Biochemist: How does a nanobody grip a largely helical surface where aromatic and aliphatic side chains lie among charged ones? Our target, a CXXX repeat peptide modification system protein from Bacillota, poses that problem.

The target sequence: MNVKKIGKVNIGEKRAMEKIYNKRAALDELIFTICKESSPELYKKVSDDLNNAINEYNNWWKNISEKYNWIIGKDEYLILDFNTCDVIVEKLNSCENKI

The starting nanobody: QVQLQESGGGLVQAGGSLRLSCAASERLRFIDYMGWFRQGPGKEREFAAAIEWIGDDTYYADSVKGRFTISRDNDKNTVYLQMNSLKPDDTAVYYCAALRKKFGASGPGDGLPVYWGQGTQVTVSS

The two are predicted to dock like this:
Amino acid sequence: MNVKKIGKVNIGEKRAMEKIYNKRAALDELIFTICKESSPELYKKVSDDLNNAINEYNNWWKNISEKYNWIIGKDEYLILDFNTCDVIVEKLNSCENKI
Amino acid sequence: QVQLQESGGGLVQAGGSLRLSCAASERLRFIDYMGWFRQGPGKEREFAAAIEWIGDDTYYADSVKGRFTISRDNDKNTVYLQMNSLKPDDTAVYYCAALRKKFGASGPGDGLPVYWGQGTQVTVSS
Repeated sequence: MNVKKIGKVNIGEKRAMEKIYNKRAALDELIFTICKESSPELYKKVSDDLNNAINEYNNWWKNISEKYNWIIGKDEYLILDFNTCDVIVEKLNSCENKI
Repeated sequence: QVQLQESGGGLVQAGGSLRLSCAASERLRFIDYMGWFRQGPGKEREFAAAIEWIGDDTYYADSVKGRFTISRDNDKNTVYLQMNSLKPDDTAVYYCAALRKKFGASGPGDGLPVYWGQGTQVTVSS
């Protein structure tokens, strides 16, 4: 699959997303360890924190795309490469399983 | 290697009901929604319903609102679509999808499909 680089973020922006990504990943793992019936208050706290992390994740993409004036097609999405800070456009490959 | 497997499709008379299930082969991570899309004969695939994977919100296409109900069981990695008051126009292959929110999308119907199921046929006879 050919990749299209649309731009690059600075190191501060990359570090911000990396922190958000790691927080979301940790909360995704944590919530599956909590029994909602036996620990409803803990489940709610972790669920709320996860929702907040998801919102931070999506807001980062919104803010970055607005800052850099990136416009993508309806069949496209963006990926951040944490190693290079490159932002890559990928095309949706609907109804096909790809590795 | 997440795989989504739909079940519960079949042939039903108009006015009848069916319940679709979609089971994931592994625990779903980094997913914002689970949803159902459908493709009728000679039509493009269209959004039917979605549910937030962690939150409580549900979303429905206007054509199914009030007749279809989506629900989930995170412990079983499964999402369900209860379809009531079925019409011949509901005849389609129904695909389960795991979705992320996509920048610029107005809702889960325009989201980023990370995983797709193989589809299950629903046929509604007159």

Structural biologist: It has to cover the greasy parts while leaving nearby charges with partners or water. Every structure and effect on binding here is computed, not measured. Numbering runs sequentially along each chain, without an antibody scheme, and each round is compared with the parent, the best design so far.

Biochemist: The opening round swaps the binder's Gly55 to Asn, Lys101 to Thr and Leu112 to Gly. What do the originals touch?

Structural biologist: Gly55 in CDR2 has no lasting contact. In CDR3, Lys101 lies against target Asn58, and Leu112 against target Tyr77 and Leu92. Predicted binding is reduced, with no reliable placement of the binder. Losing the leucine's nonpolar surface may hurt, but the swaps cannot be judged separately.

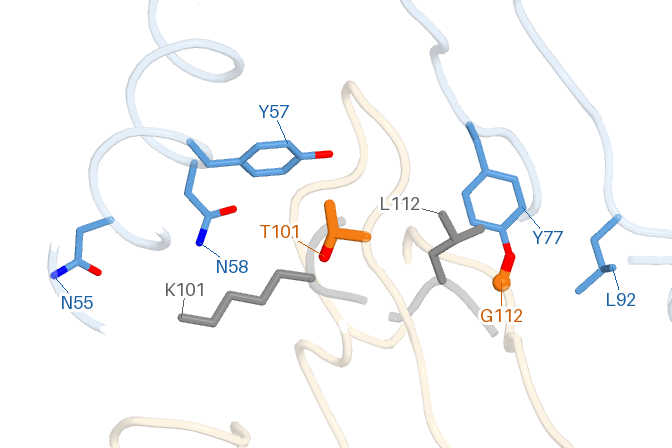
Binder Leu112 to Gly and Lys101 to Thr near target Asn58, Tyr77 and Leu92, with old side chains gray, new ones orange and target residues blue. Dashes in these pictures mark polar contacts in a single prediction; the text follows the consensus of the predictions, so the two can differ.

Biochemist: Back on the starting design, what about Asp32 to Tyr in CDR1?

Structural biologist: The aspartate forms a salt bridge with target Arg24. The variant ranks lower, and its pose is uncertain. A bulky neutral ring presumably cannot replace that charge pairing.

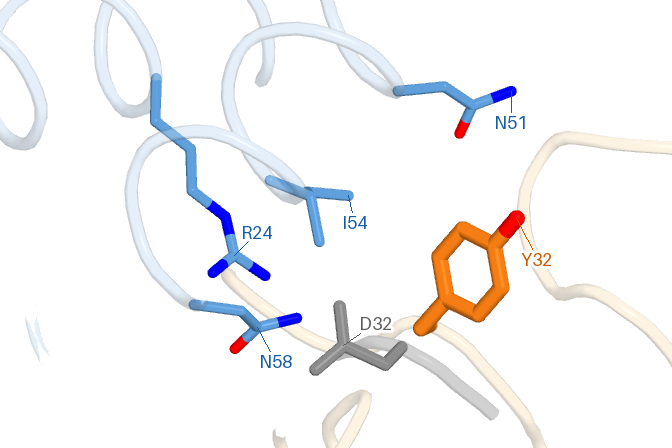
Binder Asp32 to Tyr, with target Arg24, Asn51, Ile54 and Asn58.

Biochemist: And Arg27 to Glu, a charge reversal in the same loop?

Structural biologist: Arg27 pairs with target Glu29 and rests on target Phe32. This is a poorer predicted binder, without a dependable pose. Facing one carboxylate with another probably turns attraction into repulsion.

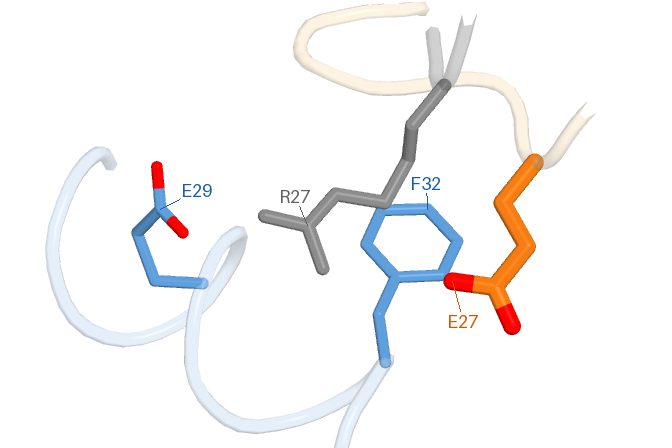
Binder Arg27 to Glu, with target Glu29 and Phe32.

Biochemist: What happens with Ile31 to Thr in CDR1?

Structural biologist: Ile31 only grazes target Arg24. Predicted binding is essentially unchanged, though the pose is unsettled, and the parent stays. Threonine keeps the beta-branched shape, which may be enough here.

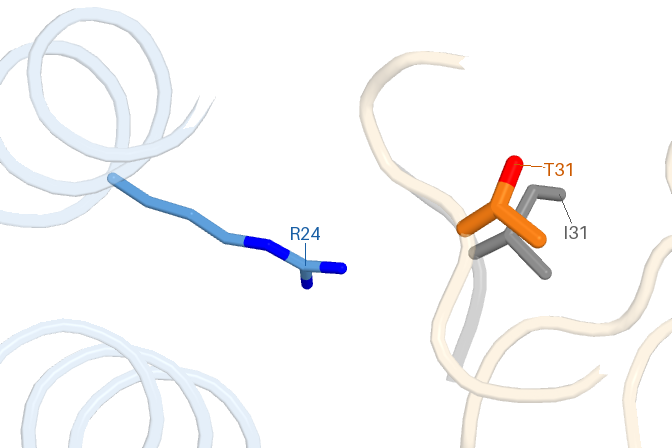
Binder Ile31 to Thr, beside target Arg24.

Biochemist: Then its neighbor, Phe30 to Ser?

Structural biologist: The ring nestles among target Tyr21, Arg24, Ala25 and Tyr57, while its backbone hydrogen-bonds to target Asp28. The swap ranks lower. No trustworthy pose emerges, but a small polar serine would likely leave that patch uncovered.

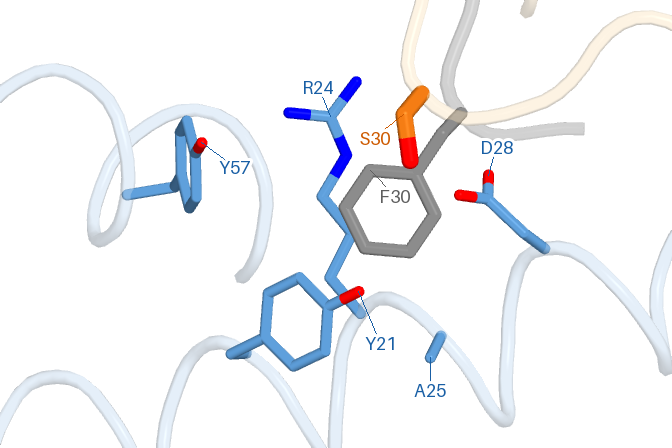
Binder Phe30 to Ser, with target Tyr21, Arg24, Ala25, Asp28 and Tyr57.

Biochemist: How about Phe30 to Leu, against the same patch?

Structural biologist: It ranks about level with the parent, which is retained. The placement is doubtful, so I can only infer that nonpolar bulk matters more than aromaticity.

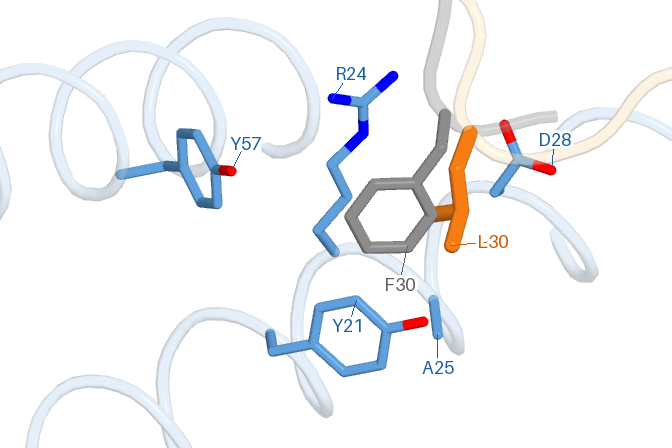
Binder Phe30 to Leu, with target Tyr21, Arg24, Ala25, Asp28 and Tyr57.

Biochemist: Ile31 to Asp puts an acid where the binder brushes target Arg24. What follows?

Structural biologist: Predicted binding is reduced, and there is no firm pose to inspect. A nearby arginine does not guarantee a salt bridge. The charge might be costly to strip of water, or might disturb the loop beside binder Asp32.

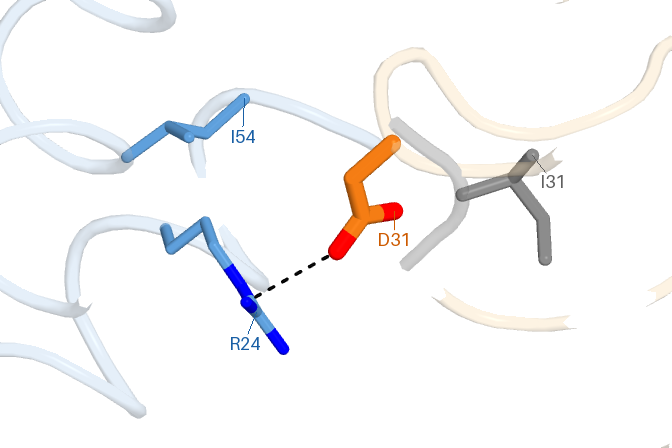
Binder Ile31 to Asp, with target Arg24 and Ile54.

Biochemist: What does Lys101 to Ser do in CDR3?

Structural biologist: The lysine leans on target Asn58. With serine, predicted binding is improved, and this becomes the parent. Ser101 makes only glancing contact with Asn58, and the binder shifts position. Removing a long charged chain may let it settle better, though the local contacts don't explain the gain.

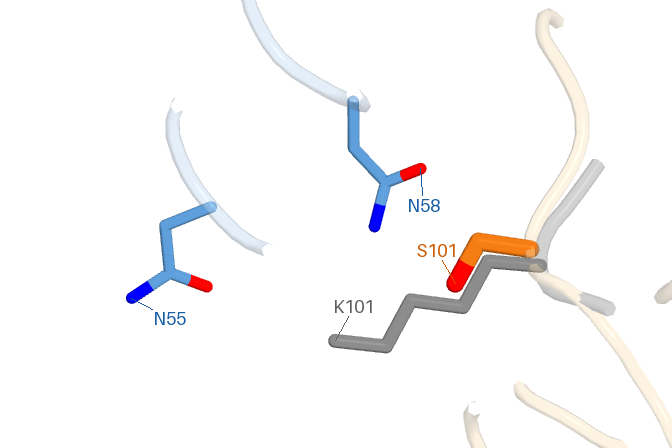
Binder Lys101 to Ser, with target Asn55 and Asn58.

Biochemist: On that Ser101 parent, what about Leu112 to Arg?

Structural biologist: Leu112 covers target Tyr77 and Leu92. The variant ranks higher and is carried forward. Arg112 still lies along Tyr77 and adds a salt bridge to target Glu90, so its long stem and charged tip probably both suit this spot. Binder Lys102 also gains contacts with target Ile72 and the Gly73 backbone, and binder Pro113 with Tyr77, while the binder's Ile54 leaves target Ser47.

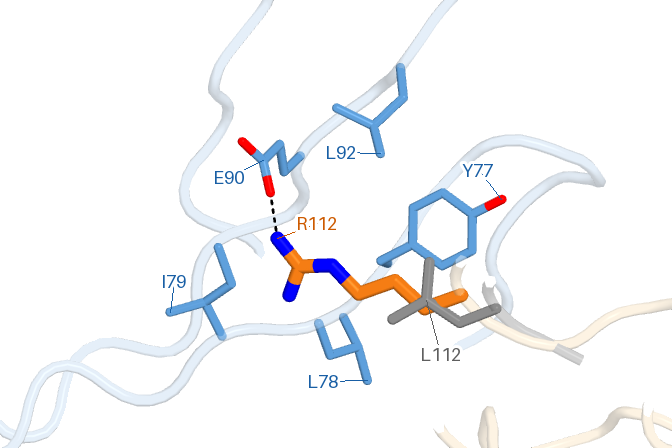
Binder Leu112 to Arg, with target Tyr77, Leu78, Ile79, Glu90 and Leu92.

Biochemist: Next is Phe103 to Glu, trading a CDR3 ring for an acid.

Structural biologist: In the parent, the ring lies against target Lys62, Ser65 and Glu66. The swap gives a better predicted binder, which becomes the parent. Glu103 instead contacts target Trp61, Tyr77 and Leu78, and hydrogen-bonds to the Leu78 backbone. Reaching a backbone partner that phenylalanine's ring cannot use may explain it. Elsewhere, the binder's Ile54 picks up target Asn51, and binder Trp116 loses target Asn97.

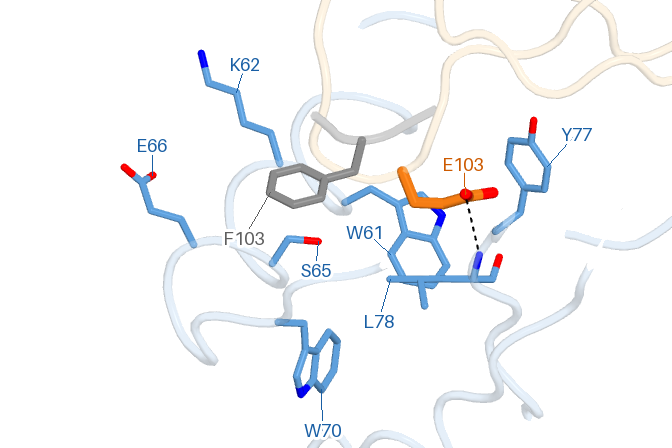
Binder Phe103 to Glu, with target Trp61, Lys62, Ser65, Glu66, Tyr77 and Leu78.

Biochemist: And Pro113 to Ile, also in CDR3?

Structural biologist: The proline sits against target Leu92. Predicted binding is sharply reduced, and no convincing pose is found. Both residues are nonpolar, so I suspect the loop depends on proline's constrained backbone or compact shape.

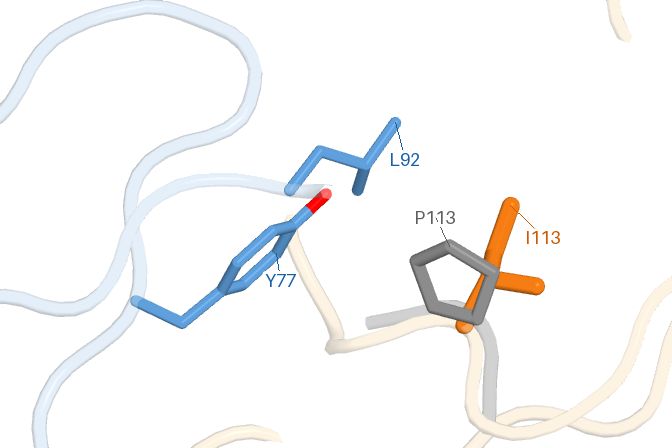
Binder Pro113 to Ile, laid onto the parent's pose, with target Tyr77 and Leu92.

Biochemist: Returning to CDR1, how does Phe30 to Asn fare?

Structural biologist: Phe30 still occupies the patch of target Tyr21, Arg24, Ala25 and Tyr57. This variant ranks far lower, with its placement unresolved. As with serine, a small polar group seems a poor cover for that largely nonpolar surface.

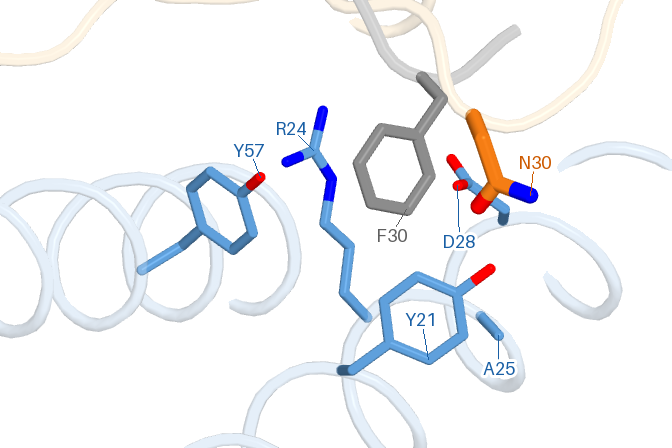
Binder Phe30 to Asn, with target Tyr21, Arg24, Ala25, Asp28 and Tyr57.

Biochemist: And Ile31 to Tyr, at that light contact with target Arg24?

Structural biologist: It is a much poorer predicted binder, lacking a credible pose. So slight a contact doesn't account for that. Taken with threonine and aspartate, it suggests the loop needs something compact and uncharged here.

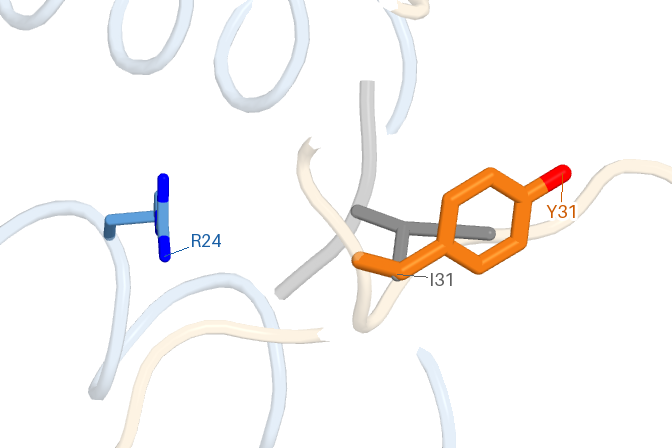
Binder Ile31 to Tyr, beside target Arg24.

Biochemist: Now a combined round: Phe30 to Trp, Asp56 to Gly and Lys102 to Arg.

Structural biologist: Phe30 sits in its usual patch, and Asp56 in CDR2 has no stable target contact. Lys102 in CDR3 touches target Ile72 and Tyr77 and hydrogen-bonds to the Gly73 backbone. Predicted binding is improved, and all three swaps enter the parent.

Trp30 keeps the phenylalanine's partners, and Gly56 still makes no lasting contact. Arg102 hydrogen-bonds to the backbone of target Gly73, Lys74 and Glu76, and rests against Lys74 and Tyr77. Binder Arg112 trades its Glu90 salt bridge for a hydrogen bond to Tyr77 and contact with target Leu92. A broader ring and a guanidinium able to reach several carbonyls are both plausible contributors, but no swap is isolated.

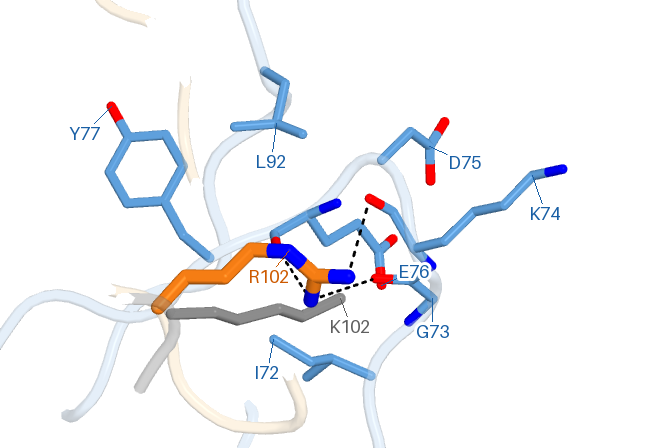
Binder Lys102 to Arg, with target Ile72, Gly73, Lys74, Glu76 and Tyr77.

Biochemist: What about Arg29 to Lys, Gly111 to Asp and Arg112 to Lys together?

Structural biologist: Arg29 in CDR1 forms a salt bridge with target Glu29. In CDR3, Gly111 skims target Leu92, while Arg112 engages both Tyr77 and Leu92. The combination ranks lower, so the parent stands.

Lys29 keeps the salt bridge and adds target Phe32, but Asp111 has no persistent contact. Lys112 touches only Tyr77, without the hydrogen bond, and binder Arg102 loses that ring. A looser hold around Tyr77 may be the cost, though I can't assign it to one swap.

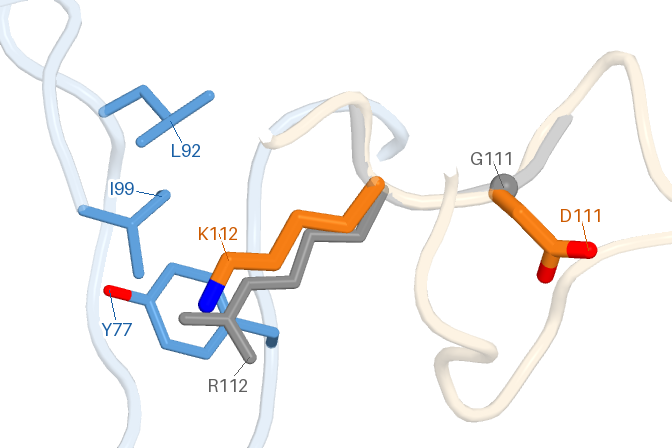
Binder Arg112 to Lys and Gly111 to Asp, with target Tyr77, Leu92 and Ile99.

Biochemist: And Asp32 to Leu in CDR1?

Structural biologist: In this parent, Asp32 pairs with target Arg24 and also hydrogen-bonds to target Asn58. Predicted binding is greatly reduced, and the pose is unreliable. Leucine is close in shape but can make neither interaction, so, as with tyrosine, losing the carboxylate is the likely cause.

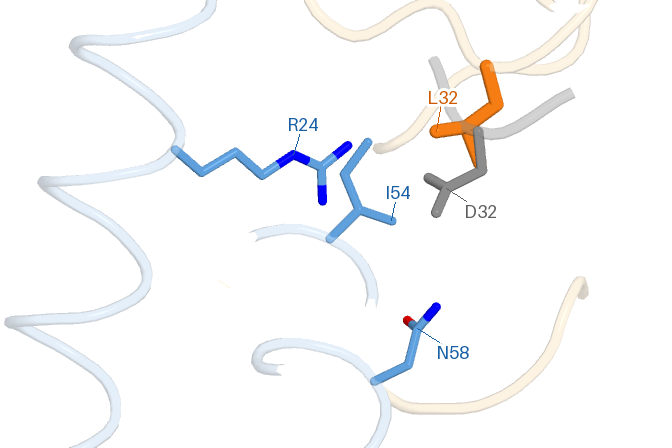
Binder Asp32 to Leu, with target Arg24, Ile54 and Asn58.

Biochemist: Which design comes out best overall?

Structural biologist: The one carrying Trp30, Gly56, Ser101, Arg102, Glu103 and Arg112. It ranks far higher than the start, and its interface is predicted with confidence.

Its sequence: QVQLQESGGGLVQAGGSLRLSCAASERLRWIDYMGWFRQGPGKEREFAAAIEWIGGDTYYADSVKGRFTISRDNDKNTVYLQMNSLKPDDTAVYYCAALRSREGASGPGDGRPVYWGQGTQVTVSS

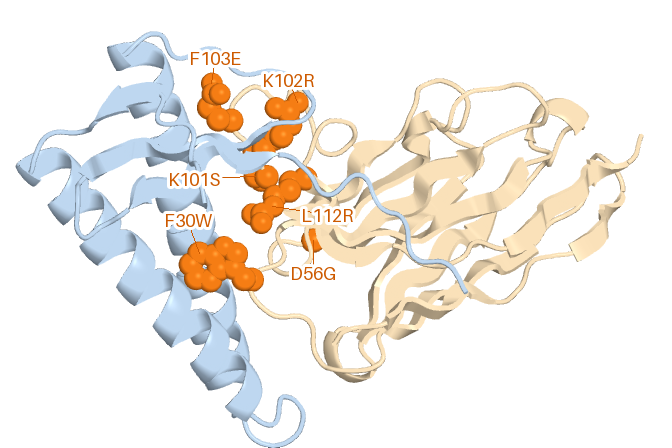
The whole final complex, with the target pale blue, the binder pale orange and side chains that differ from the start as orange spheres.

Biochemist: So what does this target want from a binder?

Structural biologist: In CDR1, the predictions favor a large nonpolar residue at 30 against target Tyr21, Ala25 and Tyr57, a compact neutral one at 31, and aspartate at 32 for target Arg24 and Asn58. The best design also has Arg29 pairing with target Glu29 and Arg27 resting on target Phe32. Its CDR2 Ile54 meets target Leu50, Asn51 and Ile54.

In CDR3, they favor serine at 101, which ends up hydrogen-bonded to target Asn58, and glutamate at 103, which ends up against target Ser65 and Leu78. Arginine at 112 covers target Tyr77 and Leu92, supported by proline at 113. Arginine at 102 fits the target backbone from Gly73 to Glu76, though its own share is uncertain.

They disfavor an acid at binder position 27, small polar residues at 30, an acid or large ring at 31, and replacing Asp32 or Pro113 with bulky uncharged side chains.